A nanobody against bacterial ribonuclease HII

The target, ribonuclease HII: MSEALFDFPDPSTLHFEGLARARGFRAIAGVDEAGRGPLAGPVVAAAVILPQQFDLAGLDDSKKLSQKERERLFPLIRAQALAIGVGFASPAEIDAINILQATLRGMSLAVKRLQLPADFLLIDGITPLPLPIAQQTLKKGDSRSLSIAAASVIAKVVRDRVMVGYDRRYPGYGFARHKGYGSREHLAAIARLGPSPLHRATFGGVREHLVRP

The starting nanobody: EVQLLESGGGEVQPGGSLRLSCAASGFTFRYSAMSWYRQAPGKQREWVSTIYNDGSTDYAESVKGRFTISRDNAKNTLYLQMSSLRAEDTAVYYCARDLLGAYAGIFLEDFAVWGQGTLVTVKP

Predicted structure:
């Protein structure tokens, strides 16, 4: 039995950050986004630099976190992180340059807005950022890197707050409940009320209700 | 310790202009997002504008086109140039170190560090 080392995730959720530090990097940022799939609202990206000694109960399982747990963790991450940056890509930007490019732009803005410049990036997914910064993509990075997990929580909480605010401005779509995702409730509301200015005009489920420009 | 000291408030006539300043110390100013907020008597504090460390800006809809936020990183100073002032702009204006700012006028966090404020009065 020679493959036991590959049966579980690394129990050290700072493993990839430690590897980068061993290579001489000092300001390692985890990067993630929220909101690529919804029919409305922005993509929100976050970048987080954690201290070398960091432990926060519940964060290391971030992809299974409830909204209540994310809201609990958000102020704790904010208090303990060395730097946090947030970037946005609006529905208009998403429509203009597509969801992938808008997401990369939002992630790049999040990195640029860090209070401590990053010298290495750990990026959730498979696509590197167009920045002259050393970086490593990590598939399912929010369950493998604690700094990516922290960024995931920040992005999701910020996006949720944006969508709750939009629910107050554009009542009747249910944004506080579905956060802009294409639930049955949301699709019915779009059919009844028409798309709002917050809807991504090029997405399926929205464009069918628009007069062609 | 983070210190934020606003100045430049005063009385103006409708249509007038003021420039607010905020002297900042106790943190690395050039890397921080900085914001202006305001609070009219008996009202909740509302976001006015944010400038990020990359120089990008955002504004509340009620002030777009009339207010300009700027920063001088060499002097650790944040500014708000206010023009075309209206009676509804009367408020105490607060400088804030703000990690996340606001998006489209929606508050993203409750933990900004605030200055003491400077009063702007636009006479009716």
């Amino acid at each position: 039995m020679s493959e036991a080392l590959f049966d579980f995730p690394d129990p050290s959720t700072l493993h990839f950050e430690g590897l980068a530090r061993a290579r001489g990097f000092r300001a390692i940022a985890g990067v993630d986004e929220a909101g690529r799939g919804p029919l409305a609202g922005p993509v929100v990206a976050a970048a987080v630099i954690l201290p070398q000694q960091f432990d926060l109960a519940g964060l290391d399982d971030s992809k299974k976190l409830s909204q209540k747990e994310r809201e609990r963790l958000f102020p704790l991450i904010r208090a303990q992180a060395l730097a946090i940056g947030v970037g946005f890509a609006s529905p208009a930007e998403i429509d203009a340059i597509n969801i992938l490019q808008a997401t990369l732009r939002g992630m790049s803005l999040a990195v640029k807005r860090l209070q401590l410049p990053a010298d290495f990036l750990l990026i959730d997914g498979i696509t590197p950022l167009p920045l002259p910064i050393a970086q490593q993509t990590l598939k399912k990075g929010d369950s493998r890197s604690l700094s990516i997990a922290a960024a995931s929580v920040i992005a999701k909480v910020v996006r949720d707050r944006v969508m709750v605010g939009y629910d107050r401005r554009y009542p009747g779509y249910g944004f506080a409940r579905h956060k802009g995702y294409g639930s049955r409730e949301h699709l019915a509301a779009i059919a009844r009320l028409g798309p709002s200015p917050l809807h991504r005009a090029t997405f399926g489920g929205v464009r069918e209700h628009l007069v062609r420009p | 310790e983070v210190q934020l000291l606003e100045s430049g408030g005063g009385e103006v006539q409708p249509g007038g202009s003021l420039r607010l300043s905020c002297a900042a110390s106790g943190f690395t100013f050039r890397y921080s997002a900085m914001s202006w907020y305001r609070q009219a008597p008996g009202k909740q504090r509302e976001w006015v504008s944010t400038i990020y460390n990359d120089g990008s800006t955002d504004y509340a809809e009620s002030v777009k086109g009339r207010f300009t936020i700027s920063r001088d990183n060499a002097k650790n100073t944040l500014y708000l140039q206010m023009s075309s002032l209206r009676a509804e702009d009367t408020a105490v204006y607060y400088c804030a170190r703000d990690l996340l700012g606001a998006y489209a006028g929606i508050f993203l966090e409750d933990f900004a560090v605030w200055g003491q404020g400077t009063l702007v009065t636009v006479k009716p």

Numbering runs sequentially along each chain and follows no antibody scheme. Every structure and binding effect described here is a computational prediction, not a measurement.

The site on the target has a hydrophobic stretch, formed by strand residues I84, V86 and F88, helix residues F74, V158, V162 and Y166, and loop residue P42. It also includes the basic helix residues R78, K112, R113, R161 and R169, and a loop carrying L114, Q115 and P117. The nanobody meets that loop with CDR1, the K112 to L114 segment with CDR2, and the hydrophobic stretch with CDR3. Each trial modifies the incumbent, the best design so far.

Trial 1 is I106D/F111V, both in CDR3. I106 rests on target V162, G165 and Y166, and F111 lies against target R78. The predicted verdict is neutral for binding, and the incumbent stays. D106 only grazes target R161, V111 has no stable partner, and the pose shifts, giving binder D58 a salt bridge to target R113. New contacts may offset the lost packing.

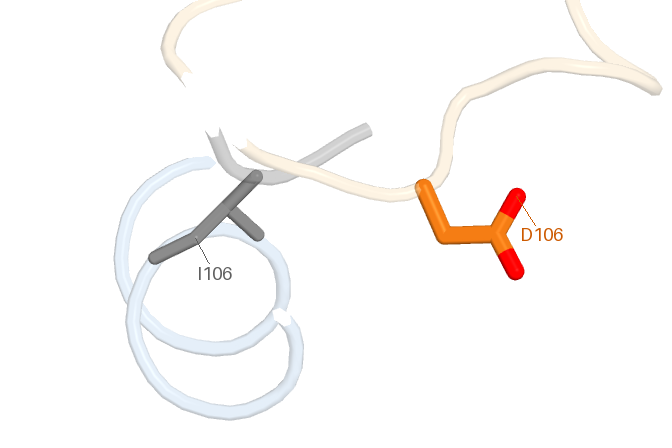
I106D with the old binder laid onto the new pose, in close-up colours of gray for the old side chain, orange for the new and blue for target residues, none near enough to draw here. Throughout, dashed lines are the polar contacts of just the one model drawn; the discussion ignores those that don't recur across predictions.

Trial 2 is Y52D/Y103I. Y52 in CDR2 leans on target R113, while Y103 in CDR3 sits among target P42, F88, V162 and Y166. In the prediction, this variant seems to bind less strongly than the incumbent. It cannot be placed reliably, so its contacts are unknown. Removing two rings plausibly costs packing, but their shares cannot be separated.

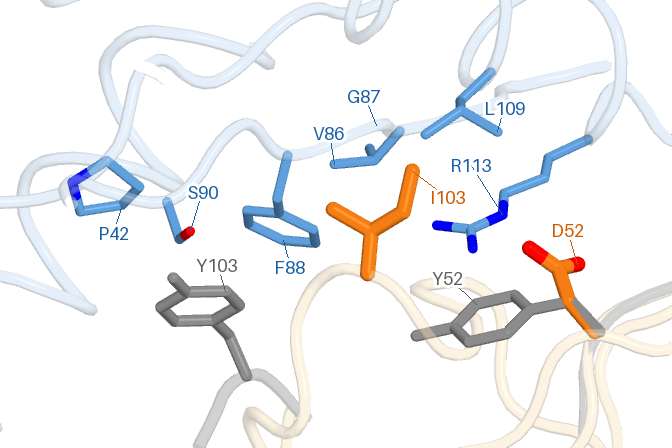
Y103I and Y52D laid onto the earlier pose, with target P42, V86, F88 and R113.

Trial 3 is Y103F/F111D, removing the hydroxyl from the ring beside target F88 and replacing the ring on target R78 with an acid. The computed consequence for complex formation is no real difference, and neither substitution is kept. F103 retains target P42, F88 and V162 but loses Y166, while D111 forms a salt bridge with R78. This suggests that the hydroxyl is dispensable and that the arginine accepts either kind of partner.

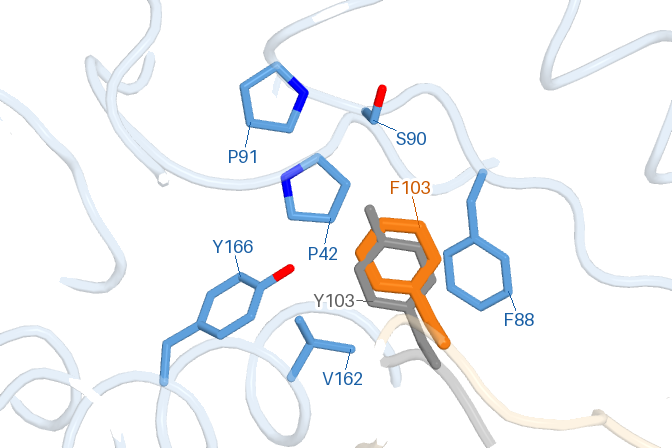
Y103F with target P42, F88, V162 and Y166.

Trial 4 is Y52F/Y103R, changing the tyrosines on target R113 and in the pocket around target F88. The predicted verdict is destabilizing for binding. No dependable pose emerges. A charge in a hydrophobic pocket is the likelier problem, although the pair does not isolate it.

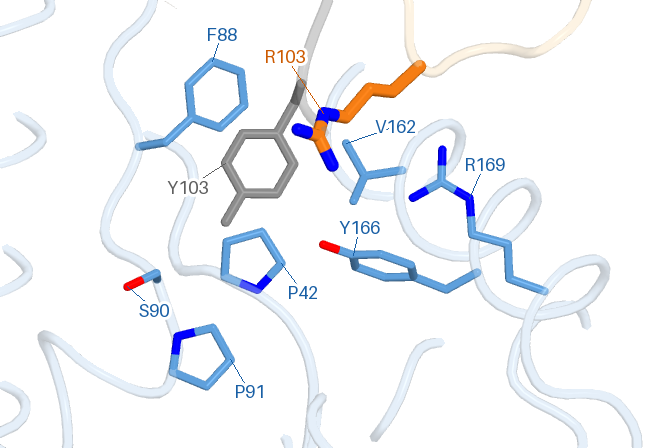
Y103R laid onto the earlier pose, with target P42, F88, V162, Y166 and R169.

Trial 5 is Y52F/N53D. Both original CDR2 residues touch target R113, and N53 also hydrogen bonds to the backbone of target K112 and L114. The variant seems, as modelled, to bind far less strongly than the incumbent, and its placement is uncertain. Asparagine can donate hydrogen bonds to backbone carbonyls and aspartate cannot, which may explain why an acid would fare badly even beside basic residues.

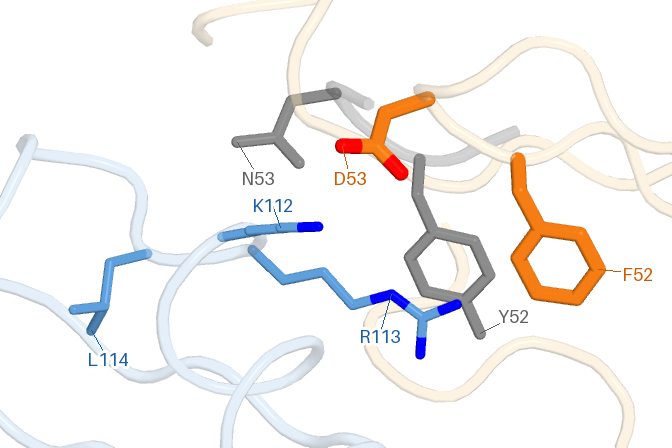
N53D and Y52F with target K112, R113 and L114.

Trial 6 is L99R/I106T. In CDR3, L99 contacts target R78 and Q115, and I106 covers the target helix at V162, G165 and Y166. The expected consequence for complex formation is a loss. With no trustworthy pose, I can only suggest repulsion between R99 and target R78, or poorer packing by the smaller threonine.

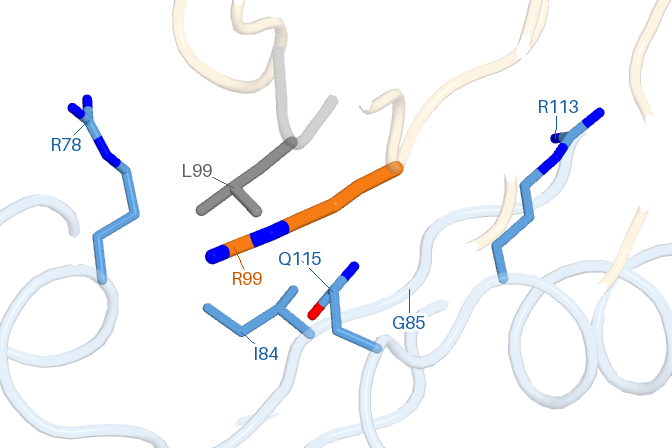
L99R with target R78, I84, R113 and Q115.

Trial 7 is A33T/L108I. A33 in CDR1 has no persistent target contact. L108 in CDR3 lies on target F88 and V158, and its backbone hydrogen bonds to target R161. The predicted verdict is stabilizing for binding, and A33T/L108I becomes the incumbent. Neither new residue holds a steady contact, so their own contacts do not explain the gain. In this design binder F107 lies on target V158 and R161, and binder L100 reaches target F74 and I84, so CDR3 may have settled differently. Either substitution could be responsible.

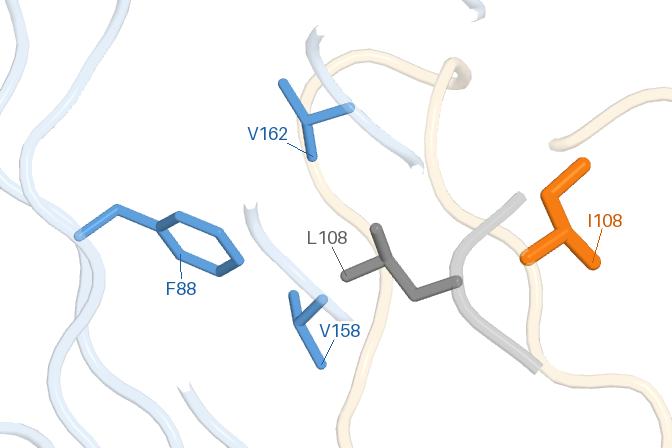
L108I with target F88, V158 and V162.

Trial 8 is N53Q/I106M. N53 bonds to the target backbone at K112 and L114 and touches R113, while I106 now spans target V162, G165, Y166 and R169. It seems from the prediction that the variant binds far less strongly than the incumbent. Q53 keeps only the K112 bond, M106 loses V162, and binder L100 and F107 lose target I84 and V158 respectively. Both substitutions preserve general chemistry while adding length, so the trouble is probably one of fit.

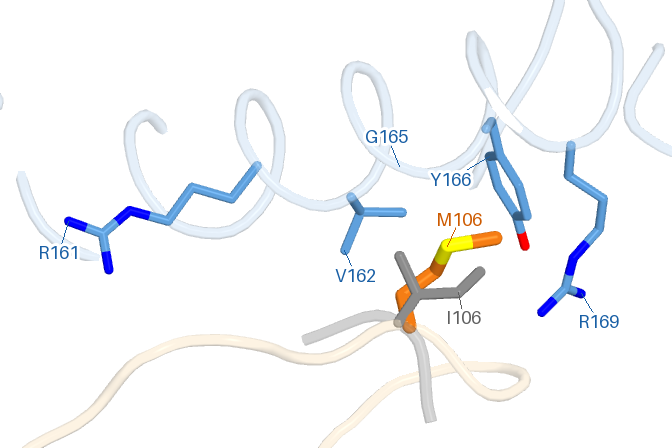
I106M with target R161, V162, G165, Y166 and R169.

Trial 9 is Y52E/Y103W. Y52 lies on target R113, and Y103 occupies the pocket of target P42, F88, V162 and Y166. For complex formation, the computed consequence is a large loss. E52 gains a salt bridge to R113, but W103 retains only F88. The pose shifts, and binder N53 loses its bond to target L114. The indole may be too bulky for the pocket, though the glutamate could also contribute.

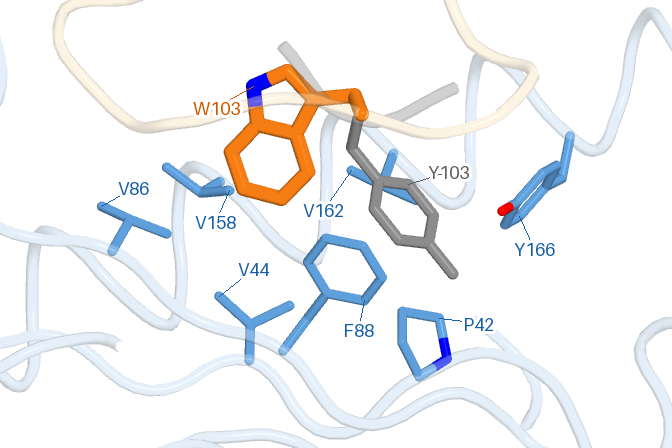
Y103W with target P42, F88, V158, V162 and Y166.

Trial 10 is I108L/F111L, restoring leucine where I108 has no steady contact and replacing the ring on target R78. The predicted verdict is destabilizing for binding. L108 recovers its original contacts, but binder F107 comes off target V158 and R161, and L111 hardly reaches R78. Binder residues 107 and 108 may compete for one surface, although the weakened contact at 111 could equally explain the loss.

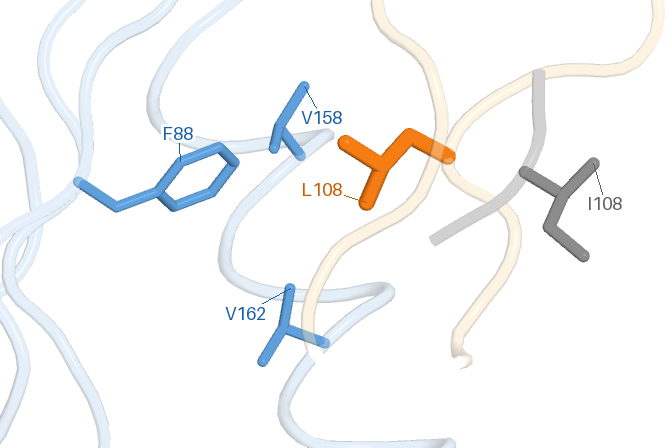
I108L with target F88, V158 and V162.

Trial 11 is Y31S/E109W. Y31 in CDR1 covers target Q115 and P117, and E109 in CDR3 forms a salt bridge with target R78. As modelled, the variant seems to bind less strongly than the incumbent. S31 hydrogen bonds to the Q115 backbone but gives up P117, W109 finds no lasting partner, and binder N53 loses target R113 and L114. The new hydrogen bond probably cannot repay the lost ring packing and charge pair.

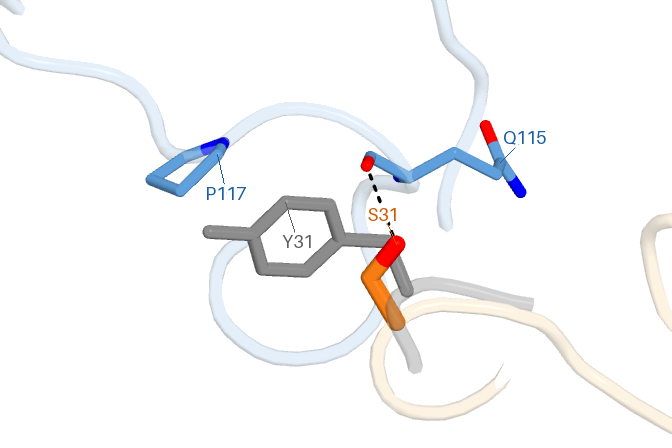
Y31S with target Q115 and P117.

Trial 12 is D54K/L99Y. D54 in CDR2 just brushes target L109 and K112. L99 sits against target R78 and Q115, with a backbone hydrogen bond to the latter. The expected consequence for complex formation is a large loss. No reliable pose is available to explain it, but lysine may be repelled by target K112, and tyrosine may crowd the space that leucine fills.

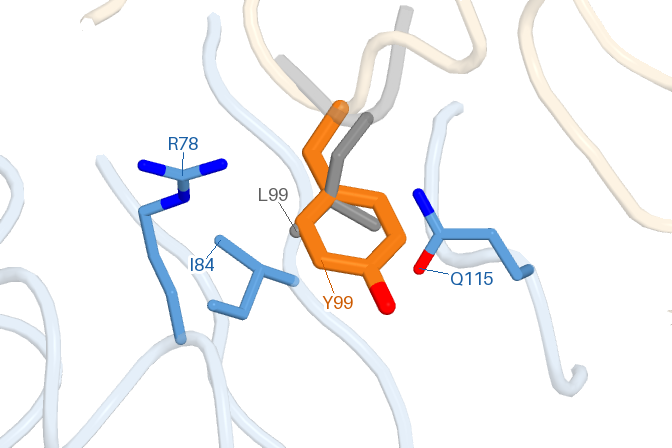
L99Y with target R78, I84 and Q115.

Trial 13 is Y52E/A112Y. Y52 rests on target R113, and binder A112 in CDR3 has no regular contact. The predicted verdict is destabilizing for binding. E52 makes a salt bridge to R113, while Y112 remains unengaged. As in trial 9, binder N53 loses target R113 and L114, and binder L99 loses target R78. That recurrence suggests the glutamate gains its charge pair at the expense of other contacts.

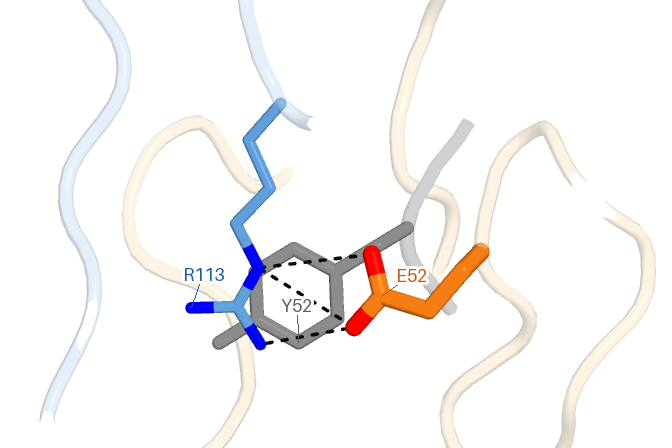
Y52E with target R113.

Trial 14 is Y52F/L100I. Y52 contacts target R113, and L100 in CDR3 lies across target F74, I84 and V86. The prediction suggests that this variant binds more strongly than the incumbent, which it replaces. F52 stays on R113 and I100 keeps F74 and V86, while binder N53 loses target R113 and L114. The contacts do not explain the gain, and they caution against blaming earlier losses on those N53 contacts alone. A less polar ring or a better-fitting branched side chain might help. The result also points toward Y103R and N53D as the liabilities in trials 4 and 5.

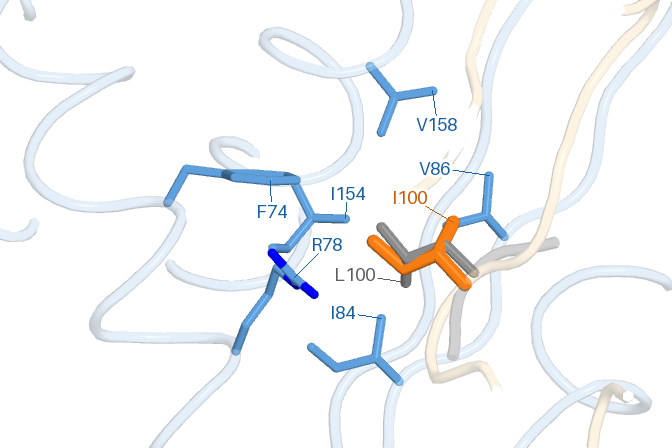
L100I with target F74, I84, V86 and V158.

Trial 15 is F52L/F107V. F52 lies against target R113, and F107 in CDR3 against target V158 and R161. The computed consequence for complex formation is a large loss. L52 still touches R113, but V107 has no steady contact, and hydrogen bonds disappear from binder S56 to target R113 and from binder L99 to target Q115. Valine is probably too short to reach the helix, and leucine may support the arginine less well than a flat ring does.

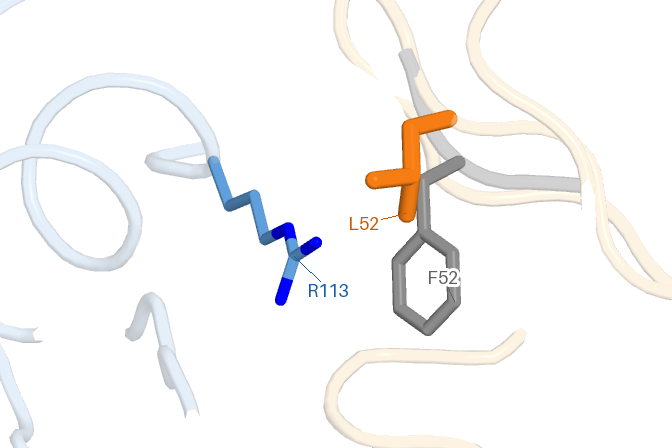
F52L with target R113.

The best design overall comes from trial 14 and carries A33T/Y52F/L100I/L108I. It has a confidently modelled interface and is predicted to bind far better than the starting nanobody.

Its sequence: EVQLLESGGGEVQPGGSLRLSCAASGFTFRYSTMSWYRQAPGKQREWVSTIFNDGSTDYAESVKGRFTISRDNAKNTLYLQMSSLRAEDTAVYYCARDLIGAYAGIFIEDFAVWGQGTLVTVKP

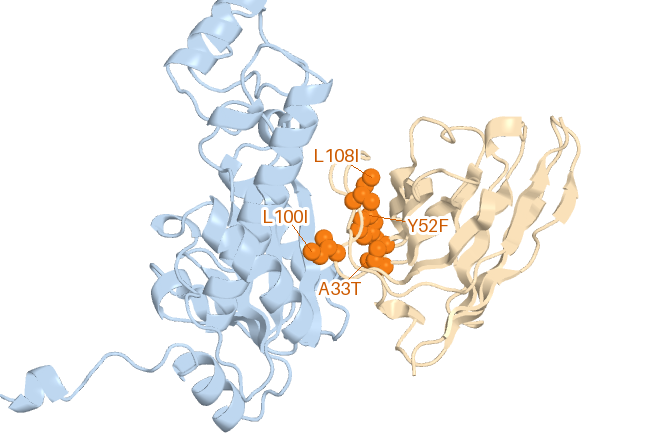
The whole final complex, with the target pale blue, the binder pale orange and the side chains that differ from the start as orange spheres.

The predictions favor a binder that covers this target's hydrophobic stretch with closely fitted CDR3 side chains: aliphatic residues at 99 and 100, tyrosine or phenylalanine at 103 by target F88, and phenylalanine at 107 on target V158 and R161. Isoleucine suits 106, although aspartate is tolerated in a shifted pose. Binder T33 and I108 are favored as a pair, as are F52 and I100. Around that core, the preferred binder has rings at 31 and 52 against target P117 and R113, hydrogen bonds from N53 to the target K112 backbone and from S56 to target R113, and glutamate at 109 plus a ring or perhaps an acid at 111 facing target R78.

Since every substitution is tested in a pair, the cautions are inferences. The predictions disfavor acids at binder 52, aspartate or glutamine at 53, arginine or tyrosine at 99, isoleucine, arginine or tryptophan at 103, and a short side chain at 107. Although the site is rich in arginine, no variant that gains a salt bridge improves predicted binding, so shape and packing appear to matter more here than added charge.